# Fitting a nanobody to a Streptomyces sigma factor

Target, an RNA polymerase sigma factor from Streptomyces (possibly one domain): MTVGPPGVGTRDGDREESDARVIERSRDEPELFAVLYDRYADTVHRYAARRLGPEAAEDLMAETFVTAFQRRHTYDLERADARPWLFGIATNLVGRHRRAEARRFRALARLPAPVEHEEAVADRAVV

Starting binder, a 113-residue nanobody: DVQLQASGGGSVQAGGSLRLSCVASQNISRFFILGWYRQVPGSQRERVALIVVDAAEYAGSVEGRFTISRDNAKNSIYLQMNNLKPEDSAVYYCRAINKDSYWGQGTQVTVSS

Predicted starting complex, target first:
Amino acid sequence: MTVGPPGVGTRDGDREESDARVIERSRDEPELFAVLYDRYADTVHRYAARRLGPEAAEDLMAETFVTAFQRRHTYDLERADARPWLFGIATNLVGRHRRAEARRFRALARLPAPVEHEEAVADRAVV
Amino acid sequence: DVQLQASGGGSVQAGGSLRLSCVASQNISRFFILGWYRQVPGSQRERVALIVVDAAEYAGSVEGRFTISRDNAKNSIYLQMNNLKPEDSAVYYCRAINKDSYWGQGTQVTVSS
Repeated sequence: MTVGPPGVGTRDGDREESDARVIERSRDEPELFAVLYDRYADTVHRYAARRLGPEAAEDLMAETFVTAFQRRHTYDLERADARPWLFGIATNLVGRHRRAEARRFRALARLPAPVEHEEAVADRAVV
Repeated sequence: DVQLQASGGGSVQAGGSLRLSCVASQNISRFFILGWYRQVPGSQRERVALIVVDAAEYAGSVEGRFTISRDNAKNSIYLQMNNLKPEDSAVYYCRAINKDSYWGQGTQVTVSS
């Protein structure tokens, strides 16, 4: 039994487009990338919060979506689900943040008695 | 419901500058995409500039002459327009986009030769 024609039996005028279709359309209509943001911003934020804590999570999430937006022209449209792509970007940015943070703590360790050891351990202990 | 109030339009001679402002009734940090659009009567509204957090994109016709910016503390979006040309004459609209899309009421820019 075939499903009825679009717009008749399903109320699908805003039928959930695949992530790939949204990204494809956003190449000509950049505003549509906001659909991808609406779908996955909370998920990326939670990921960032688990890795970097709540203070850094908003900025990491925002940077993930800026990077994704700038790379929308190169997305592999055969990948209907953009989550692996978004998490790949987010993971790379977490790594950059952790390396910058580690360099800052090592620089502070050349100064009087910091509590750097606890913060470095706490970053790993969030795992 | 978000209200956007655009201002700063006016009349200027070619080669001149104007700065458009758009003040939002809610915190603009909640919007993924902010932008400026323009419309000449009888034509479709065209995208002029977008800012996604701190990354700006421009229409080719304005690149190098216009700069979009945001000031989250003032809840404001700006468009600095330099080296204005008669073809830049239009009503300019600010826009804020996340799940929904919100438009300002527009401000007229008129560039005379």

The target site is mostly helical, with a hydrophobic patch (Pro30, Phe33, Ala34, Tyr37, Phe65, Val66, Phe69) alongside charged Glu31, Asp38 and Arg72. Binder Phe32 in CDR1 and Leu50, Val52 and Val53 in CDR2 rest on the patch. Binder Arg47 and Arg95 form salt bridges with target Glu31.

All structures, and all verdicts on whether binding rises, falls or holds, are computed rather than measured. Each variant is built on the baseline, the best design so far. Numbering is sequential along each chain, following no antibody scheme.

## 1. I33D+V52Y

Could you tell me whether I33D+V52Y tends to improve or spoil binding?

Result: It spoils predicted binding badly. No reliable pose emerges. In CDR1, Asp33 may repel target Glu31, which Ile33 touches, while CDR2 Tyr52 may crowd target Phe69.

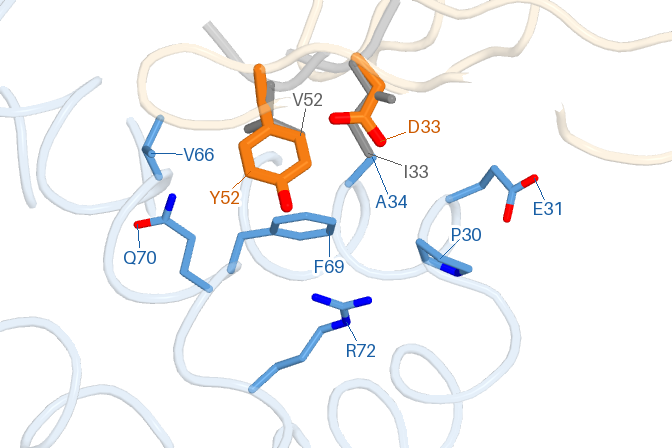
I33D+V52Y overlaid on the baseline pose near target Glu31 and Phe69, with old side chains gray, new ones orange and target residues blue. In every panel, a dashed line is a polar contact in that particular model; the text follows the consensus of the predictions, so the two can differ.

## 2. V52I+A55I+K99M

If we introduce V52I+A55I+K99M, should we expect improvement?

Result: No, expect a decline. The CDR2 mutations add bulk near target Val66, Phe69 and Gln70, and CDR3 loses a positive charge beside target Asp38. Without a dependable pose, the cause stays open.

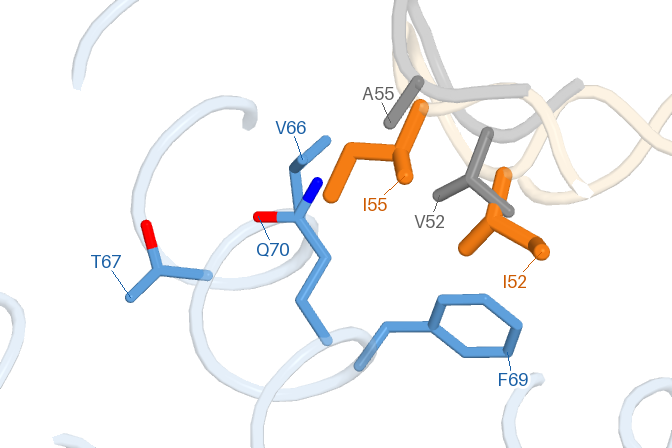
V52I+A55I overlaid near target Val66, Phe69 and Gln70.

## 3. V53H+D54N

Before I order V53H+D54N, does it hurt binding?

Result: No, it is predicted to help, and becomes the baseline. In CDR2, the larger His53 keeps valine's contact with target Val66 and also reaches Ala62. Binder Asn54 makes no lasting contact, where aspartate grazed target Val66. Either wider packing or the removed charge could contribute.

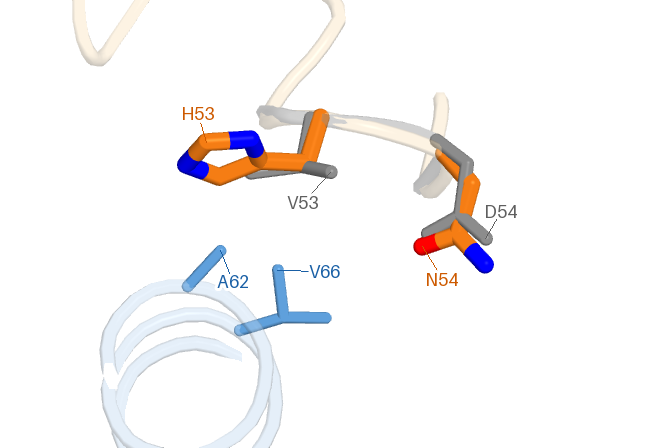
V53H+D54N beside target Ala62 and Val66.

## 4. A55Q+R95M

Does A55Q+R95M compromise binding relative to the baseline?

Result: Yes, predicted binding drops sharply. Binder Gln55 gains a hydrogen bond to target Gln70, but neutral Met95 in CDR3 cannot keep the salt bridge to target Glu31. The pose shifts: binder Ile97 leaves Glu31, and binder Lys99 pairs with target Asp42. The lost bridge probably outweighs the gains.

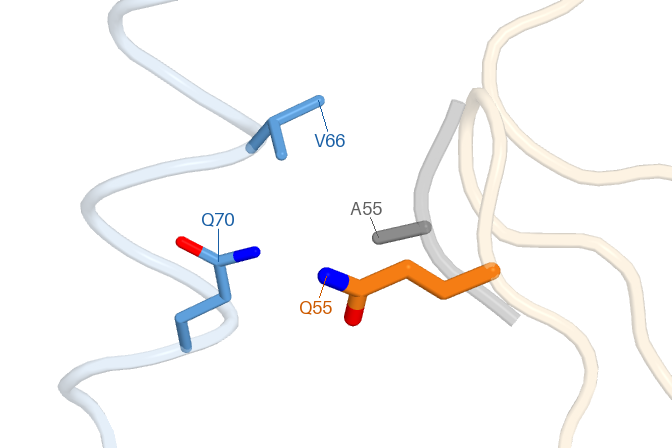
A55Q beside target Val66 and Gln70.

## 5. F32Y+I33M+A55I

True or false: F32Y+I33M+A55I strengthens binding?

Result: True, predicted binding improves, and all three carry forward. Binder Tyr32 retains phenylalanine's packing against target Phe33, Ala34, Tyr37 and Phe65, adding a hydrogen bond to the Phe65 backbone. The binder's flexible Met33 extends beyond target Glu31 to Pro30, Phe33 and Phe69. Binder Ile55 touches target Val66 as well as Gln70. Any of these could contribute.

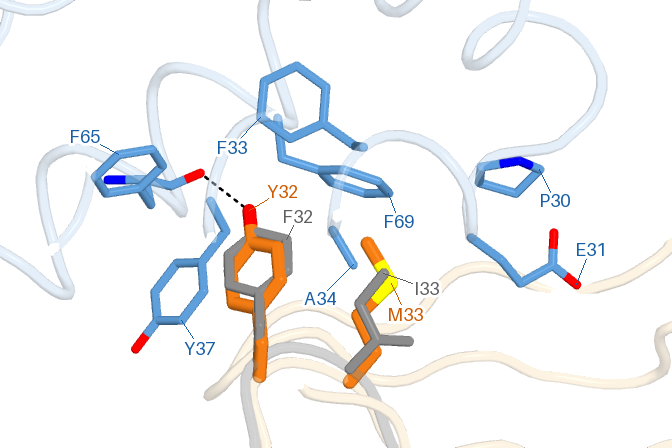
F32Y+I33M among target Pro30, Phe33, Tyr37, Phe65 and Phe69.

## 6. I55L+E57M+I97Q

Would you say I55L+E57M+I97Q tends to improve or spoil binding?

Result: It is predicted to spoil it severely. The binder cannot be placed reliably. Replacing CDR2 Glu57 removes the charge that pairs with target Arg72, a plausible cost. The other mutations alter side chains lying against target Val66, Gln70 and Glu31.

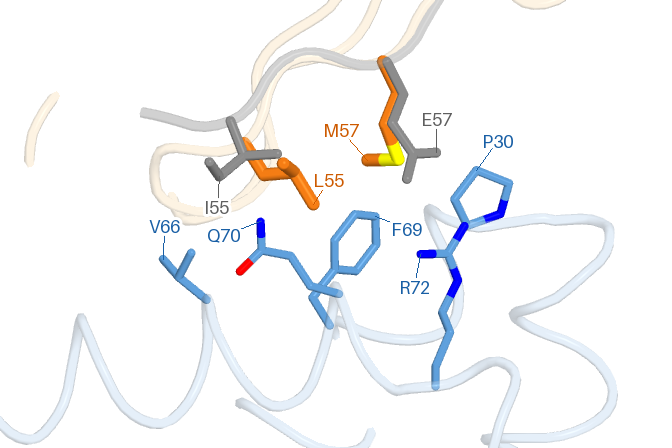
I55L+E57M overlaid near target Val66, Phe69 and Arg72.

## 7. I55F+I97V

Should we expect I55F+I97V to improve the binder?

Result: No, expect no meaningful change, so the baseline stays. Binder Phe55 trades target Val66 for Phe69, while the shorter Val97 in CDR3 only brushes target Glu31 and Ala34. Binder Met33 and His53 lose target Phe33 and Ala62, respectively. Gains and losses may cancel.

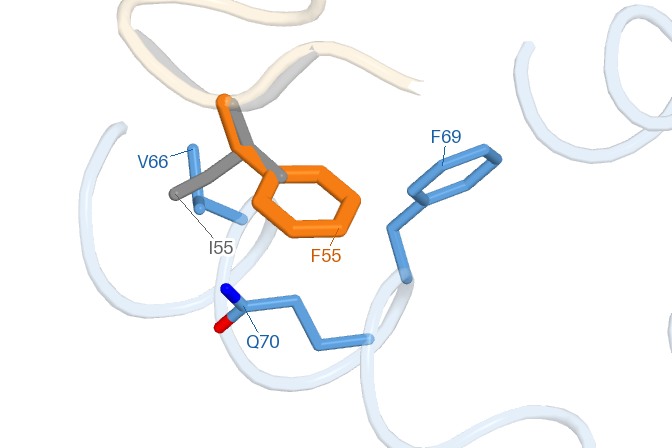
I55F beside target Val66, Phe69 and Gln70.

## 8. V52L+N54L

Before V52L+N54L goes on the order sheet, does it hurt binding?

Result: Yes, predicted binding suffers. Binder Leu52 still meets target Phe69, but Leu54 finds no stable partner. Binder His53 loses target Val66, and framework Arg47 loses its packing against target Glu31, suggesting a disturbed fit.

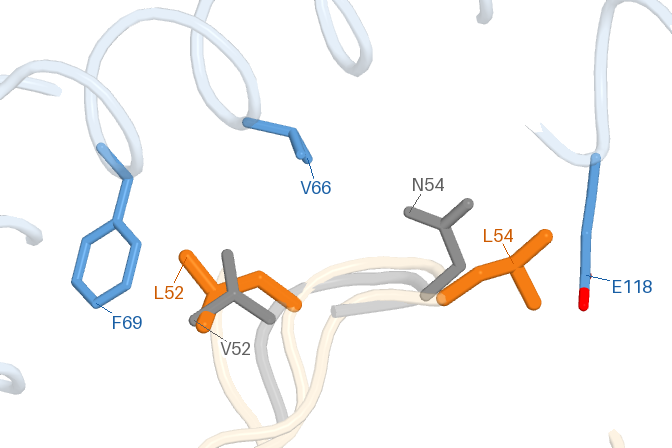
V52L+N54L with target Val66 and Phe69.

## 9. V52I+I55Y+N98G

Does V52I+I55Y+N98G compromise binding?

Result: No, it is a predicted improvement and becomes the baseline. Binder Tyr55 keeps target Val66 and Gln70 and adds Phe69, a span that plausibly suits a broad ring. Binder Ile52 stays against Phe69, CDR3 position 98 remains marginal, and Met33 loses target Phe33. No single mutation can take the credit.

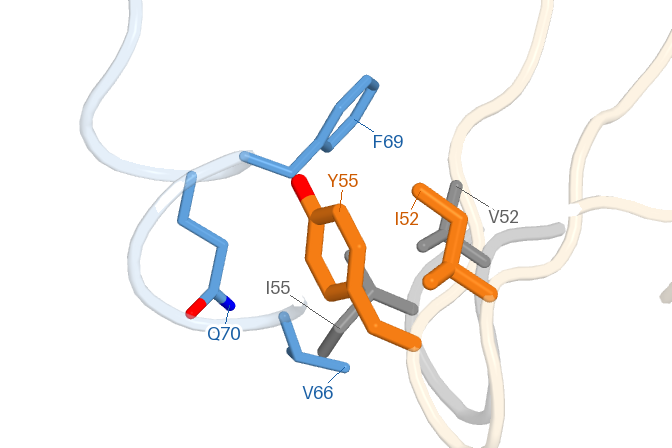
V52I+I55Y beside target Val66, Phe69 and Gln70.

## 10. Y32A+Y55K

True or false: Y32A+Y55K strengthens binding?

Result: False; predicted binding gets much weaker. Binder Ala32 loses target Phe33 and Phe65, including the hydrogen bond, and binder Lys55 loses target Phe69. New contacts from binder Met33 and Leu50 apparently cannot replace the rings.

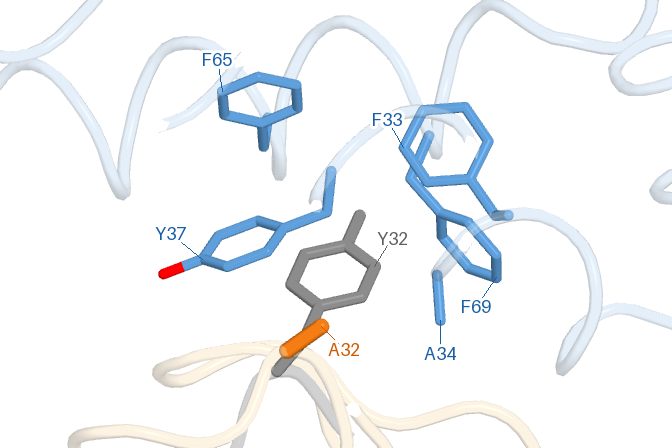
Y32A beside target Phe33, Tyr37 and Phe65.

## 11. Y32H+I97L

Could you tell me whether Y32H+I97L tends to improve or spoil binding?

Result: It tends to spoil modelled binding. The binder's smaller His32 ring reaches only target Ala34 and Tyr37. Binder Leu97 still touches target Glu31, but binder Arg95 loses its salt bridge there. Either loss could matter.

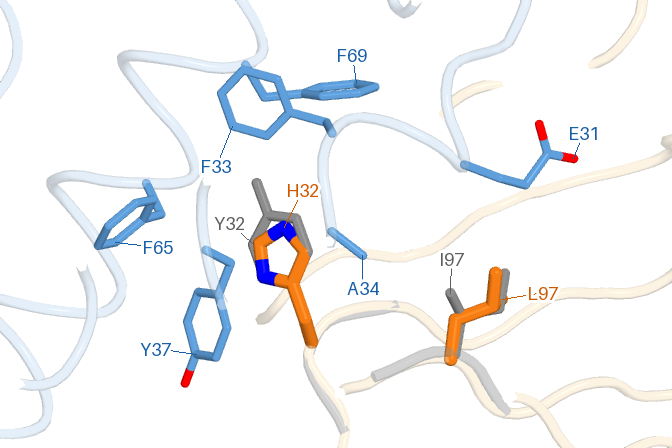
Y32H+I97L near target Glu31, Ala34, Tyr37 and Phe65.

## 12. L50M+N54Y+I97N

If we introduce L50M+N54Y+I97N, should we expect improvement?

Result: No, expect a steep decline. In CDR2, Met50 adds target Phe69 and Tyr54 settles against target Val66, while CDR3 Asn97 only grazes target Glu31. The binder shifts, separating its Met33 and Glu57 from Phe69 and breaking the bridge to target Arg72. New contacts seem to displace more useful ones.

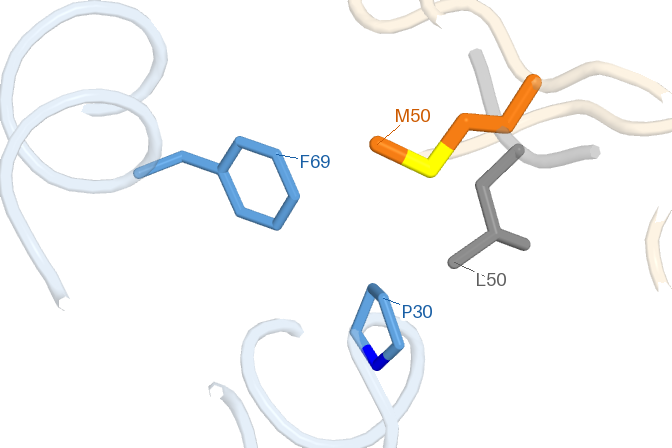
L50M beside target Pro30 and Phe69.

## 13. Y32F+M33E

Before I order Y32F+M33E, does it hurt binding?

Result: Yes, predicted binding suffers greatly. Lacking the hydroxyl, binder Phe32 loses target Phe65. Binder Glu33 gives up target Pro30 and Phe69, touching only the like-charged Glu31. That target glutamate loses its hydrogen bond with framework Tyr37 and its bridge with binder Arg95, consistent with repulsion disrupting the network.

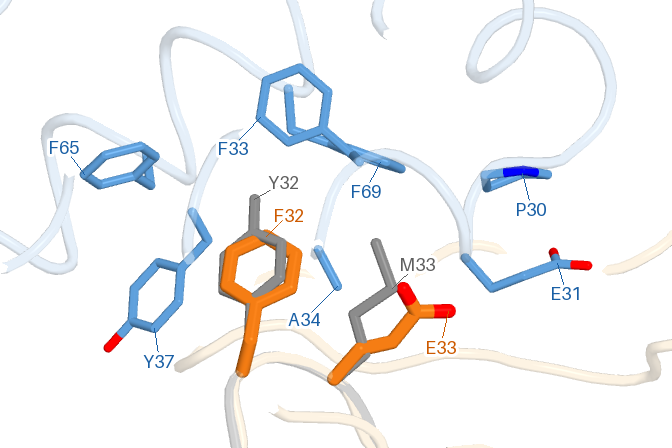
Y32F+M33E near target Pro30, Glu31, Phe65 and Phe69.

## 14. Y32D+H53S

Does Y32D+H53S compromise binding relative to the baseline?

Result: Yes, the predicted loss is large. No trustworthy pose is available. Binder Asp32 would bring charge into the hydrophobic patch, and Ser53 may be too short to cover target Ala62 and Val66.

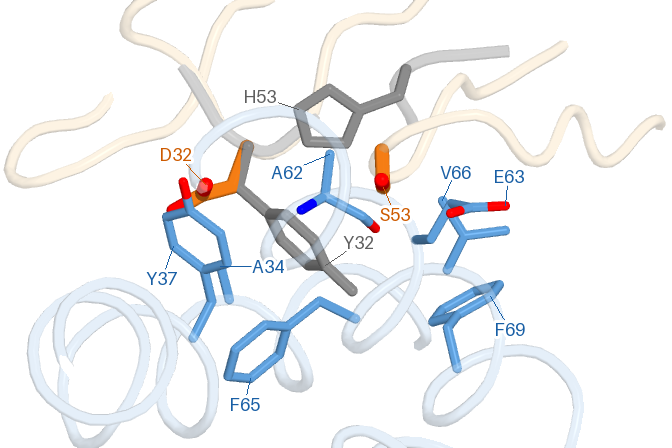
Y32D+H53S overlaid near target Tyr37, Ala62, Phe65 and Val66.

## 15. H53G+Y55R+K99Y

True or false: H53G+Y55R+K99Y strengthens binding?

Result: False; computed binding is far weaker. The placement is uncertain, but CDR2 gives up rings covering target Ala62, Val66 and Phe69, and CDR3 loses its lysine beside target Asp38. Each could be costly.

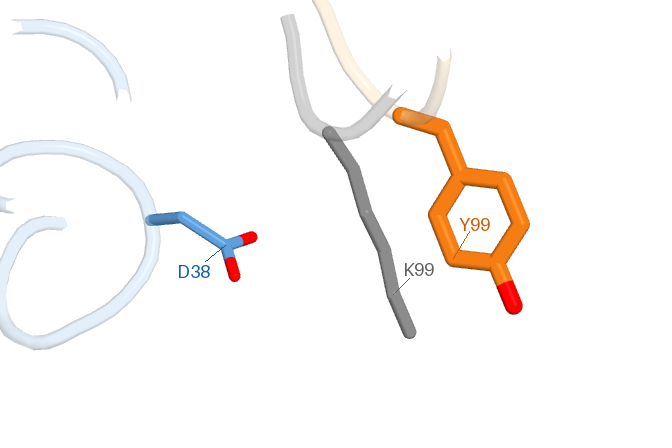
K99Y overlaid near target Asp38.

## 16. L50P+Y55K+R95T

Would you say L50P+Y55K+R95T tends to improve or spoil binding?

Result: It is expected to spoil it badly. No convincing pose appears. In the binder, Pro50 may distort the backbone near target Pro30, Lys55 lacks the ring that meets target Phe69, and Thr95 cannot form a salt bridge with target Glu31.

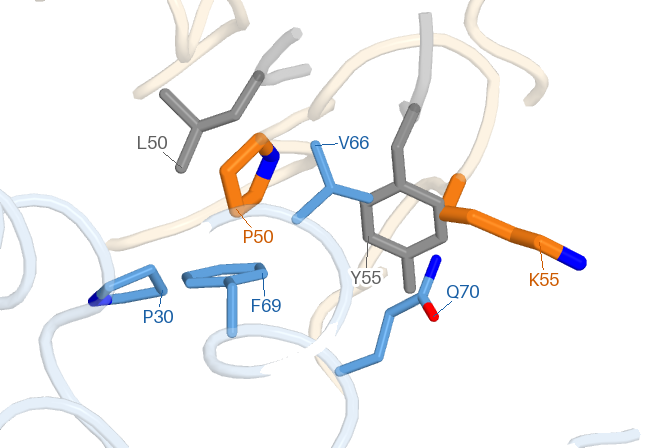
L50P+Y55K with target Pro30, Val66, Phe69 and Gln70.

## 17. Y32L+Y55F+K99L

Should we expect Y32L+Y55F+K99L to improve the binder?

Result: No, expect a decline. Binder Leu32 retains only target Tyr37, and binder Met33 loses target Pro30. Binder Phe55 preserves tyrosine's contacts, while Leu99 keeps target Asp38 and adds Arg15, Val35 and a backbone hydrogen bond to Thr10. The loss at binder position 32 seems the likeliest cause.

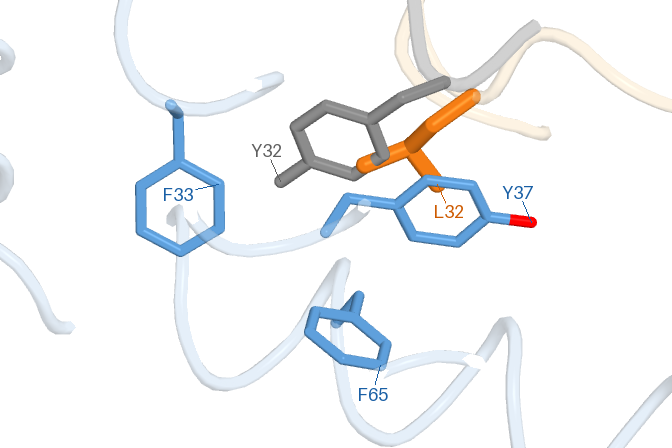
Y32L beside target Phe33, Tyr37 and Phe65.

## What this target wants

The best design is variant 9, predicted to bind far better than the start. It carries F32Y+I33M+V52I+V53H+D54N+A55Y+N98G.

Final sequence: DVQLQASGGGSVQAGGSLRLSCVASQNISRFYMLGWYRQVPGSQRERVALIIHNYAEYAGSVEGRFTISRDNAKNSIYLQMNNLKPEDSAVYYCRAIGKDSYWGQGTQVTVSS

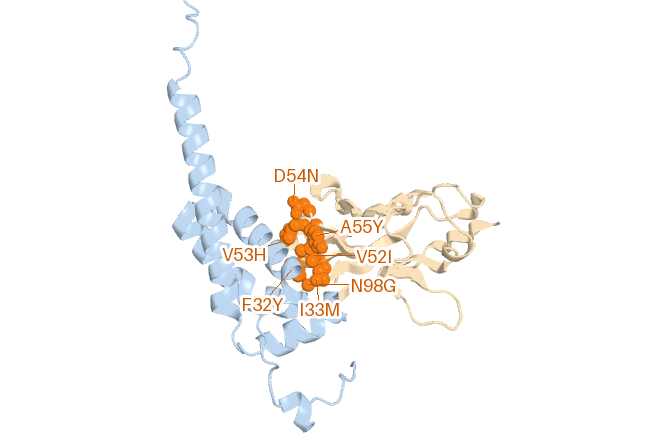
The final complex, with the target pale blue, the binder pale orange and side chains that differ from the start as orange spheres.

The predictions favor broad coverage of the hydrophobic patch. In CDR1, that means Tyr32, for aromatic packing and a hydrogen bond to the target Phe65 backbone, beside a flexible, uncharged Met33. In CDR2, they favor Leu50 on target Pro30, a beta-branched residue at 52 on Phe69, His53 across target Ala62 and Val66, and Tyr55 spanning target Val66, Phe69 and Gln70.

They also favor preserving the partners of the target's charges: binder Tyr37, Arg47, Arg95 and Ile97 around target Glu31, binder Glu57 at target Arg72, and binder Lys99 near target Asp38.

They disfavor small or nonaromatic residues at binder position 32, acids at 33, positive charges at 55, polar amides at 97, and removing the salt bridges at 57 or 95. Because every variant combines mutations, these preferences remain inferences.